# Side-chain swaps in an antibody Fv directed at PurS

The binder covered a surface formed by an acidic helix, neighbouring β-strands and adjoining loops of PurS, a bacterial subunit of phosphoribosylformylglycinamidine synthase. All structures and binding outcomes described here came from computational prediction, and none was measured.

Target sequence: MARVAVDVMLKPEILDPQGQAILGAIKRLGHTGVRSVRQGKHFELDVDGTLDDATLAMIEELAATLLSNPVIEDFVVRRSE

Starting Fv: VH: QVQLVQSGAEVKKPGSSVKVSCKASGGTDSLHSLSWVRQAPGQGLEWMGWINTNSGSTNYAQKFQGRVIITADESSNTAYMELNSLKSEDTAVYYCAKGLYGFDEETGIYIYAGLGIWGQGTMVTVSS VL: DIVLTQTPLSLPVSLGDQASISCRSSQSLLDSFGLNDLHWYLQKPGQSPKLLIYKASNRFSGVPDRFSGSGSGTDFTLKISRVEAEDLGVYFCSQYTEPGIVTFGAGTKLELK

Structure prediction before any mutation:
């Protein structure tokens, strides 16, 4: 049993309307120390067996095709304990 | 320890097809991320396509779309690249190459390292 | 489509020299996690290419520490601190998009003066 996390963020050049809305709200509350906000997704996967190359290739494909949209998003696969 | 062994050199006539094999040994499930790359004499590297046998997904370079078929036989741990409608410009060494993953201890991220294992190459000569 | 431009196309050296090879991308290769999708391969005469550096600066297993990669965004450099005879050959920079699409630079030939 191995546990991995997949983090997904919009690419740097892609506008994040939710992050911009949150930044605006922060500024209206009078807080000036936050310069930007960007929102992402975090997935925890419990995977049978070990994290060999075949399993990592499968996780990468799931991240690229199901958990993210590779046109507008980037992802990383992390070890999770 | 995983090794990729390709089929032998081939001489083909224009208009025919070639099918190059790539057998993985020394590991299990080693064909899950496999690319084909070719190199014409004196030229650079040209990526042709990729296969993931878990999903059956393939992705082909636009230049080869419609002429290349990449397949795999998991029972024999062998992948194949078939190139149809051969021209003299297809004379090249054809490589299979396997993607590998690295691990960054500081960040805990599994990083796709790119094409870490390469076959020995298969020379395909297309001449009349 | 991303274009990778390598300079120089030929780099004559003496053994023991420091060598520096440049790769410039038509688009930024920096992602949201701070990773640069730029990789380096060496192809020695008569051999298959071998991976040297991945994600701009990570040495692949078995690669000597005299090889180092640096850069971010659009400009990347491969350095060899002391060239040895086994380092001669053609160096390619490369990038790939998920899943598995790869482009290569035209190559830089490292050769003896």
């Amino acid at each position: 049993m191995a546990r991995v996390a997949v983090d997904v963020m919009l690419k740097p050049e892609i506008l994040d309307p939710q992050g911009q809305a949150i930044l605006g709200a922060i500024k209206r509350l009078g807080h000036t120390g936050v310069r930007s906000v960007r929102q992402g997704k975090h997935f925890e996967l419990d995977v049978d067996g070990t994290l060999d190359d075949a399993t990592l290739a499968m996780i990468e494909e799931l991240a690229a095709t199901l958990l993210s949209n590779p046109v507008i998003e980037d992802f990383v696969v992390r070890r999770s304990e | 320890q995983v090794q990729l062994v390709q089929s032998g050199a081939e001489v083909k006539k224009p208009g025919s097809s070639v099918k190059v094999s790539c057998k993985a040994s020394g590991g299990t499930d080693s064909l899950h991320s496999l690319s084909w790359v070719r190199q014409a004499p004196g030229q650079g590297l040209e990526w042709m396509g990729w296969i993931n046998t878990n999903s059956g997904s393939t992705n082909y370079a636009q230049k080869f779309q419609g002429r290349v078929i990449i397949t795999a036989d998991e029972s024999s741990n062998t992948a194949y690249m078939e190139l149809n409608s051969l021209k003299s410009e297809d004379t090249a060494v054809y490589y299979c190459a396997k993607g590998l993953y690295g691990f960054d201890e500081e960040t805990g991220i599994y990083i796709y390292a790119g094409l870490g294992i390469w076959g020995q190459g298969t020379m395909v000569t297309v001449s009349s | 489509d991303i274009v990778l431009t390598q300079t120089p196309l030929s780099l004559p050296v003496s053994l023991g020299d420091q060598a520096s090879i440049s790769c410039r991308s038509s688009q930024s290769l920096l992602d949201s996690f701070g990773l640069n999708d730029l990789h380096w391969y060496l192809q020695k005469p008569g051999q298959s290419p071998k991976l040297l550096i991945y994600k701009a600066s990570n040495r692949f297993s078995g690669v000597p520490d005299r090889f180092s990669g640096s850069g971010s965004g659009t400009d990347f450099t491969l350095k060899i601190s002391r060239v040895e005879a086994e380092d001669l050959g053609v160096y390619f920079c490369s990038q790939y998009t998920e899943p598995g699409i790869v482009t290569f630079g035209a190559g830089t030939k490292l050769e003896l003066k």

Binder residues are marked HC (heavy chain) or LC (light chain) and numbered sequentially along each chain; unmarked residues belong to the target. In the starting model, CDR-H2 faced Glu61 on the helix, CDR-H3 reached from the helix to the strand at Val76–Arg79, and CDR-L1 lay across Asp7–Leu10 and Asp74–Val76. Each mutant was built on the best design so far and compared with it.

## 1. LC L30M + E98F

There was reason to expect that LC L30M + E98F made binding neither stronger nor weaker. LC Phe98 in CDR-L3 packed against Glu60, Glu61 and Ala64, where the glutamate had made no lasting contact, while the CDR-L1 methionine lost a marginal touch on Pro12. The added packing brought no evident benefit, and neither swap was kept.

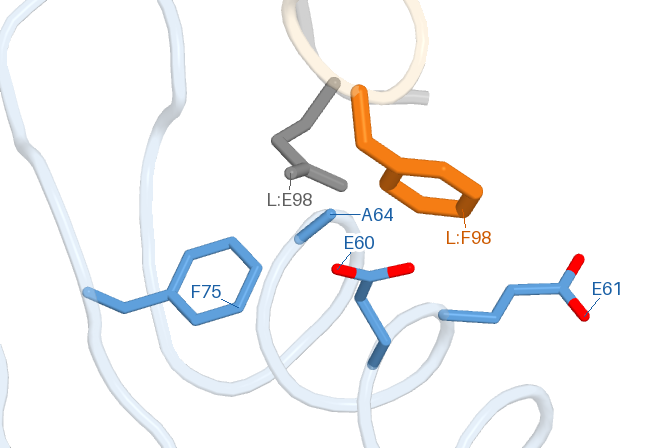
LC E98F beside Glu60, Glu61 and Ala64, with the old side chain gray, the new one orange and target residues blue. In every panel, a dashed line is a polar contact in that particular model; only those that persist from model to model count as bonds in the text.

## 2. HC Y101F with LC D31H + F33M

The HC Y101F, LC D31H + F33M mutant was predicted to bind far less avidly than the starting design. HC Tyr101 in CDR-H3 had rested on Asp53, Leu56 and Ala57 and hydrogen-bonded to Glu60. In CDR-L1, LC Asp31 had adjoined Asp74, and LC Phe33 had covered Asp7–Met9 and Asp74–Val76. The mutant could not be placed reliably, so the cost of losing the hydroxyl, the charge or the ring remained unresolved.

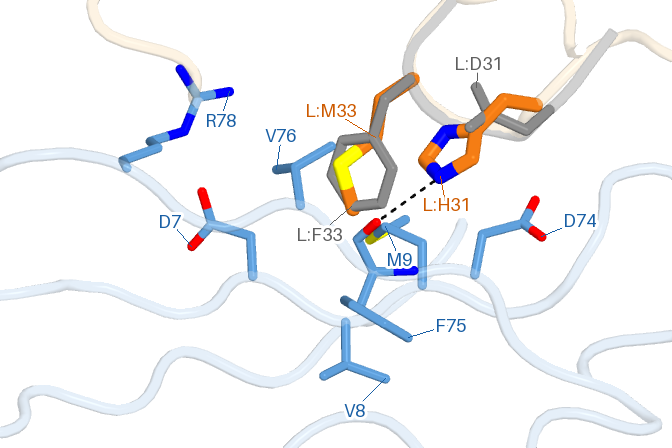
LC F33M + D31H with Asp7–Met9 and Asp74–Val76.

## 3. HC S55N + Y110W

Against the target, HC S55N + Y110W performed worse in prediction than the starting design. HC Tyr110 in CDR-H3 had packed on Leu51, Leu56 and Val77–Arg79. Tryptophan kept the backbone hydrogen bond to Val77 and reached Glu60, but left Leu51 and Arg79, suggesting a poorer fit for the larger ring. In CDR-H2, HC Asn55 lost the serine's hydrogen bond to Glu61, and neighbouring bonds to the helix also disappeared.

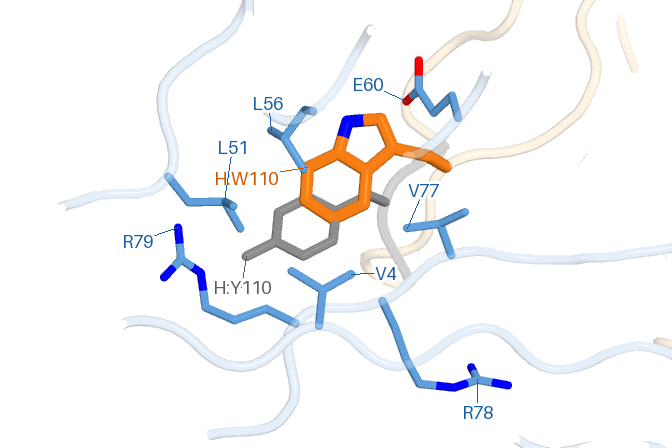
HC Y110W among Leu51, Leu56, Glu60 and Val77–Arg79.

## 4. HC F103D with LC F33W

Under HC F103D with LC F33W, predicted affinity fell steeply. HC Phe103 in CDR-H3 had leaned on Arg79, and LC Phe33 on the strands. No dependable complex emerged. Aspartate might pair with arginine, but it removed a packing surface, and the tryptophan may have been too bulky.

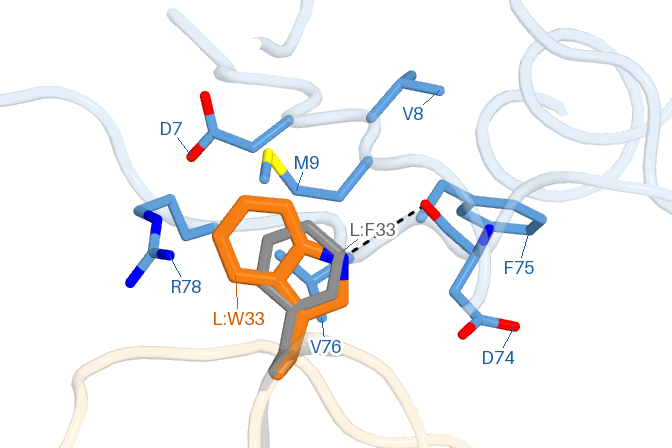
LC F33W with Asp7–Met9 and Asp74–Val76.

## 5. HC N52Y + Y110F

HC N52Y + Y110F was expected to leave binding strength about unchanged. HC Phe110 reproduced the tyrosine's contacts, implying that the ring mattered more than its hydroxyl. HC Tyr52 in CDR-H2 replaced a hydrogen bond to Glu61 with packing on that residue. The starting design was retained.

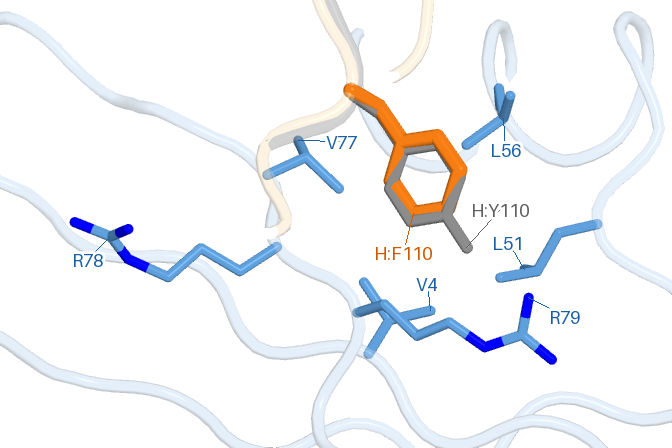
HC Y110F among Leu51, Leu56 and Val77–Arg79.

## 6. HC S55L + G108D with LC E98Q

The HC S55L + G108D, LC E98Q mutant was predicted to bind more avidly than the starting design. HC Leu55 traded a hydrogen bond to Glu61 for packing on Met58, Glu61 and Leu62. HC Asp108 in CDR-H3 kept the glycine's backbone bond to Arg79 and added a salt bridge to it. LC Gln98 removed a negative charge near the acidic helix and hydrogen-bonded to Glu60. Each swap plausibly contributed, and all were carried forward.

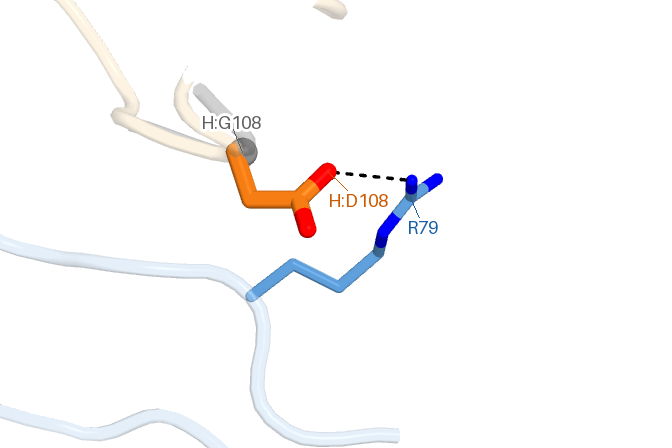
HC G108D beside Arg79.

## 7. HC Y110K with LC L35F

In the model, HC Y110K with LC L35F performed worse than the best design so far. HC Lys110 formed a salt bridge with Glu60 but abandoned Leu51, Leu56, Arg78 and Arg79, and the Fv shifted on the target. LC Phe35, like the leucine, only grazed Val76. The new charge pair apparently could not replace the aromatic packing.

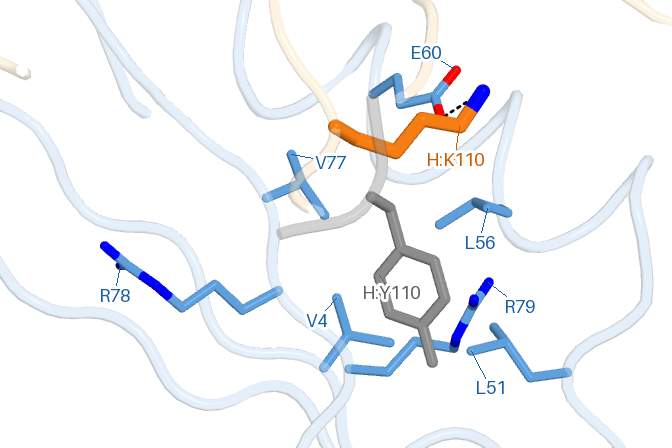
HC Y110K with Leu51, Leu56, Glu60 and Val77–Arg79.

## 8. HC I111L with LC S32A

Under HC I111L with LC S32A, computed affinity rose. LC Ala32 in CDR-L1 gave up the serine's side-chain hydrogen bonds to Asp74 and the Leu10 backbone, retaining its packing and backbone bond with Asp74. HC position 111 made no persistent contact before or after. The contacts did not explain the gain, and both swaps were kept.

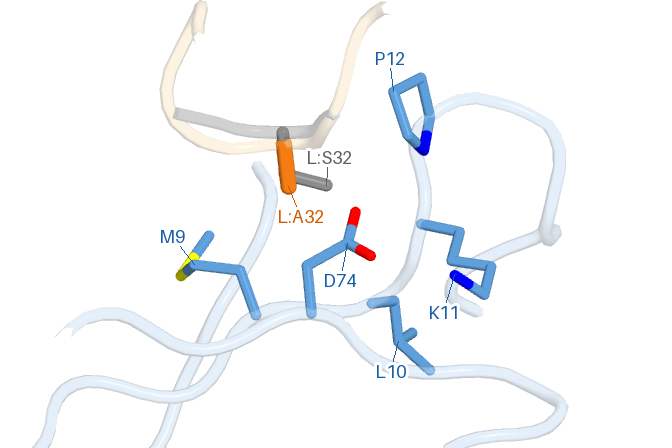
LC S32A beside Met9–Pro12 and Asp74.

## 9. LC D31N + F33Y

There was reason to expect that LC D31N + F33Y weakened binding. LC Asn31 still packed on Asp74, now without a like charge. LC Tyr33 hydrogen-bonded to the backbone of Asp7–Met9 but no longer packed on Val8. Those bonds may not have repaid the cost of stripping water from a hydroxyl.

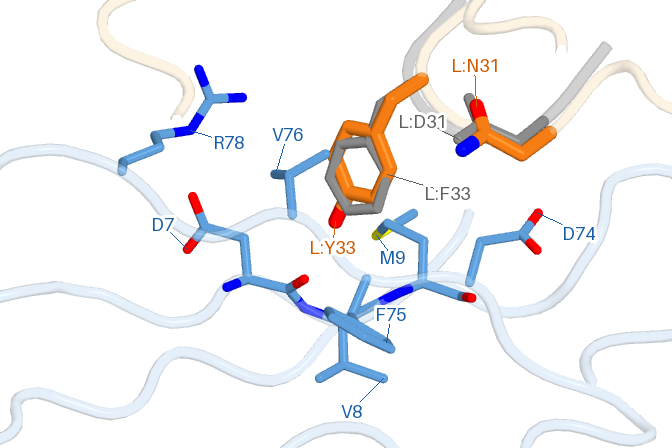
LC F33Y + D31N against Asp7–Met9 and Asp74–Val76.

## 10. HC N54G + S57Y

The HC N54G + S57Y mutant was expected to bind much as the best design so far did. In CDR-H2, HC Gly54 lost the asparagine's hydrogen bond to the Ala54 backbone and its contact with Met58. HC Tyr57 exchanged a hydrogen bond to Glu61 for packing on Glu61 and Thr65. Losses and gains may have cancelled, and neither swap was adopted.

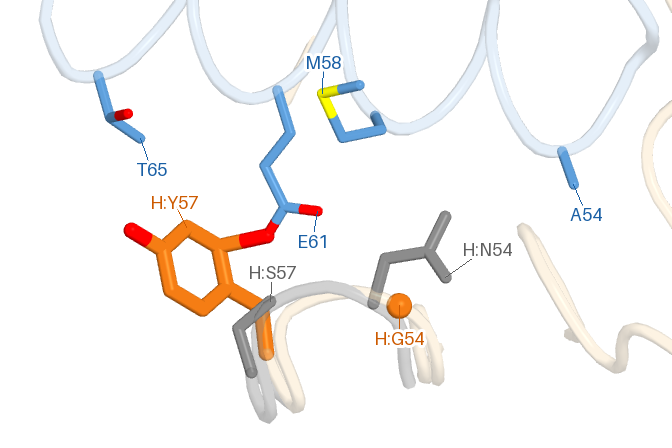
HC S57Y + N54G along Ala54, Met58, Glu61 and Thr65.

## 11. HC L55N + Y110Q

The HC L55N + Y110Q mutant performed worse in prediction than the best design so far. HC Asn55 hydrogen-bonded to Glu61 where leucine had packed on Glu61 and Leu62, and adjacent CDR-H2 contacts fell away. HC Gln110 bonded to Glu60 but lost Leu51, Arg78 and Arg79. At both sites, a polar bond seemed a poor substitute for nonpolar surface.

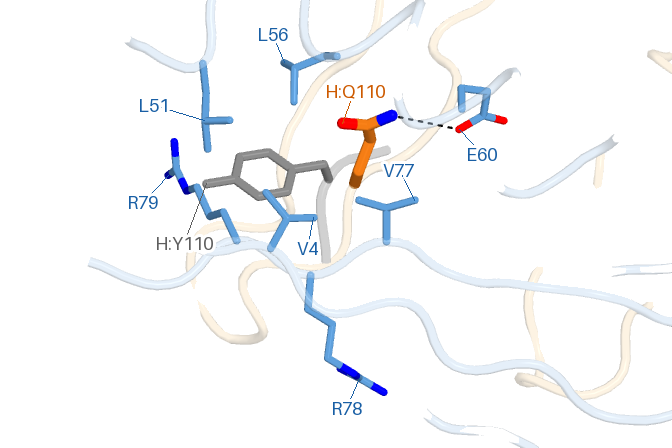
HC Y110Q with Leu51, Leu56, Glu60 and Val77–Arg79.

## 12. HC L55S + Y101M with LC F33H

Under HC L55S + Y101M with LC F33H, modelled affinity declined. The restored HC Ser55 only brushed Glu61, and HC Met101 retained just the packing on Glu60 from the tyrosine's broad helical footprint. LC His33 preserved the phenylalanine's contacts and added bonds to the Asp7 and Asp74 backbones. The loosened hold on the helix was a plausible cause, though a cost from the polar ring could not be excluded.

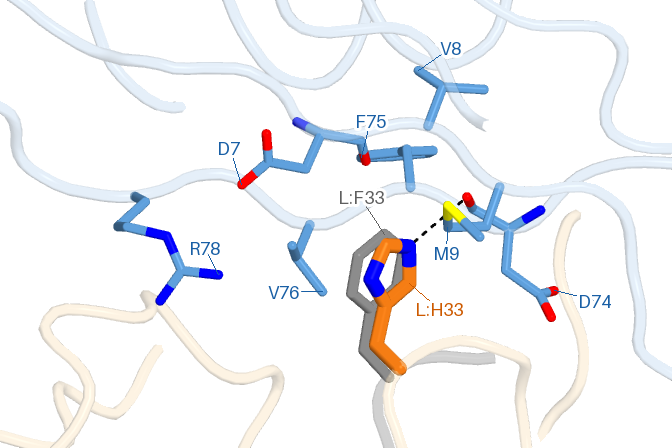
LC F33H against Asp7–Met9 and Asp74–Val76.

## 13. HC L100A + Y110S with LC F33L

HC L100A + Y110S with LC F33L was expected to weaken binding. HC Ser110 bonded to Glu60 but forfeited the ring's packing, LC Leu33 no longer reached Asp7 or Val8, and HC Ala100 in CDR-H3 lost a faint contact with Asp53. The Fv moved, as it had with HC Lys110, consistent with the tyrosine holding it in register.

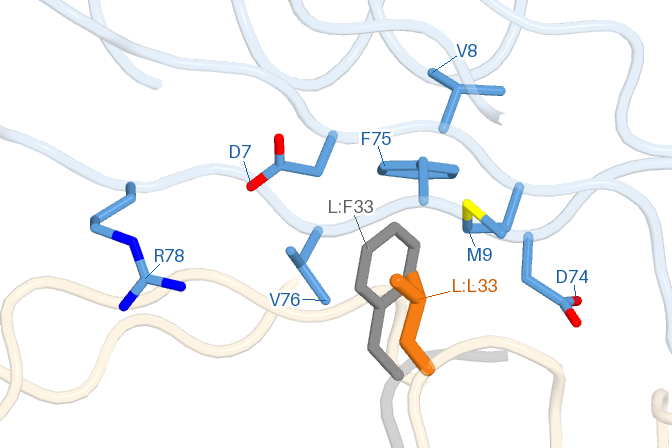
LC F33L with Asp7–Met9 and Asp74–Val76.

## 14. LC D31N + F33L

The LC D31N + F33L mutant was predicted to bind far less avidly than the best design so far. LC Asn31 stayed on Asp74, while LC Leu33 lost Val8, a modest change that did not account for so large a decline. This design differed from mutant 9 only at LC position 33, suggesting that the strands preferred a flat ring to a branched side chain.

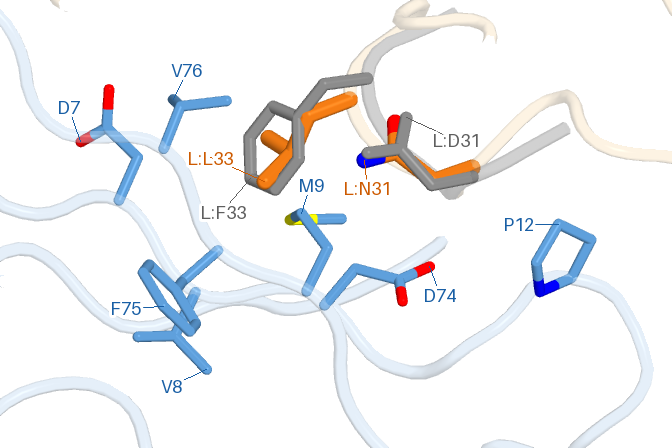
LC F33L + D31N with Asp7–Met9, Pro12 and Asp74–Val76.

## 15. HC L100T with LC Y96R

Against the target, HC L100T with LC Y96R was computed to outperform the best design so far. LC Arg96 in CDR-L3 formed a salt bridge with Glu60, where tyrosine had made no stable contact, and LC Gln98 relinquished its bond to that glutamate. HC Thr100, like the leucine, merely skimmed Asp53. The salt bridge, gained without sacrificing a packed ring, was the likelier explanation, although it was not tested alone. Both swaps were carried forward.

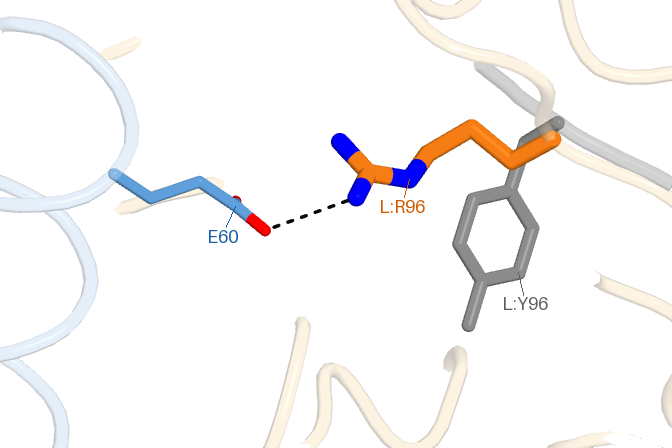
LC Y96R beside Glu60.

## 16. HC L31S + H32F

Under HC L31S + H32F, predicted affinity hardly moved. In CDR-H1, HC His32 had packed on Asp53, Ala54 and Ala57, whereas the phenylalanine only grazed Ala54, as did the serine replacing the non-contacting HC Leu31. This edge of the interface appeared tolerant, and the swaps were not retained.

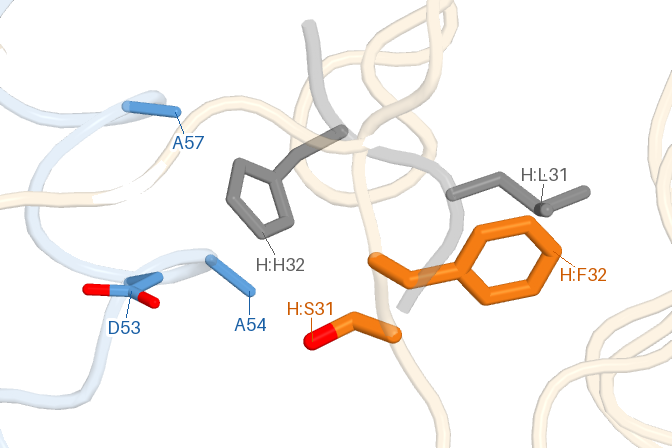
HC H32F + L31S near Asp53, Ala54 and Ala57.

## 17. HC D108W with LC F33R

There was reason to expect that HC D108W with LC F33R made binding much weaker. HC Trp108 packed on Arg79 and Glu81 but surrendered the salt bridge. LC Arg33 touched only Val76, forming no charge pair with Asp7 or Asp74, and LC Asp31 lost its packing on Asp74. Both losses probably contributed.

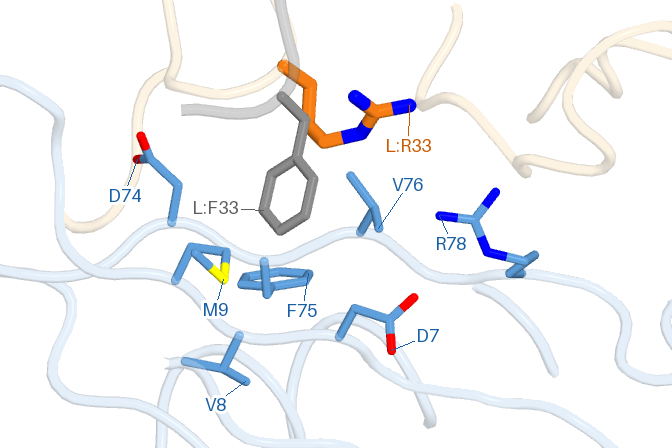
LC F33R with Asp7–Met9 and Asp74–Val76.

## 18. HC N52L with LC D31N + P99S

The HC N52L, LC D31N + P99S mutant was predicted to bind about as well as the best design so far and was not adopted. HC Leu52 extended the asparagine's packing on Glu61 to Ala57, while HC Ser57 lost its bond to Glu61. LC position 99 remained out of contact, and LC Asn31 again sat on Asp74. Its apparent tolerance here pointed to the LC Phe33 swaps as the main liability in mutants 9 and 14.

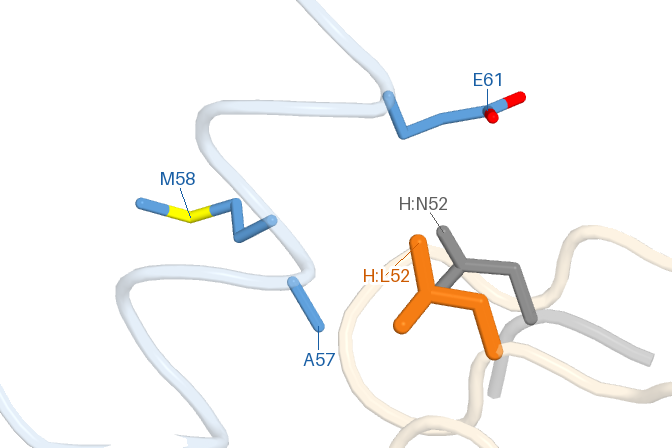
HC N52L beside Ala57, Met58 and Glu61.

## The resulting design and the preferences of PurS

Mutant 15 was the best design overall, combining HC S55L + L100T + G108D + I111L with LC S32A + Y96R + E98Q. Its interface was modelled with confidence, and it was predicted to bind far better than the starting Fv.

Final Fv: VH: QVQLVQSGAEVKKPGSSVKVSCKASGGTDSLHSLSWVRQAPGQGLEWMGWINTNLGSTNYAQKFQGRVIITADESSNTAYMELNSLKSEDTAVYYCAKGTYGFDEETDIYLYAGLGIWGQGTMVTVSS VL: DIVLTQTPLSLPVSLGDQASISCRSSQSLLDAFGLNDLHWYLQKPGQSPKLLIYKASNRFSGVPDRFSGSGSGTDFTLKISRVEAEDLGVYFCSQRTQPGIVTFGAGTKLELK

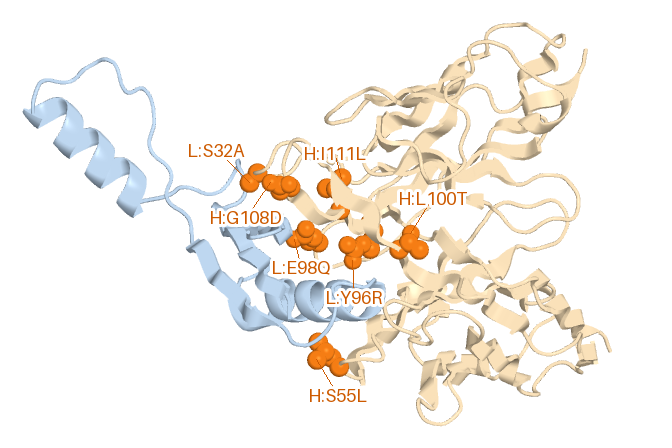
The final complex, with the target pale blue, the binder pale orange and side chains differing from the start as orange spheres.

Although swaps were always tested in groups, the predictions favored an interface built on aromatic side chains: phenylalanine at LC 33 across Asp7–Met9 and Asp74–Val76, tyrosine or phenylalanine at HC 110 against Leu51, Leu56 and Val77–Arg79, and, on thinner evidence, tyrosine at HC 101 on the helix. Around these, they favored leucine at HC 55 near Leu62, an acid at HC 108 for Arg79 and arginine at LC 96 for Glu60, while CDR-H1 and HC 52, 54 and 57 were more permissive. They argued against replacing LC Phe33, enlarging HC 110 to tryptophan, or trading its ring for a polar contact with Glu60, which was better engaged from CDR-L3.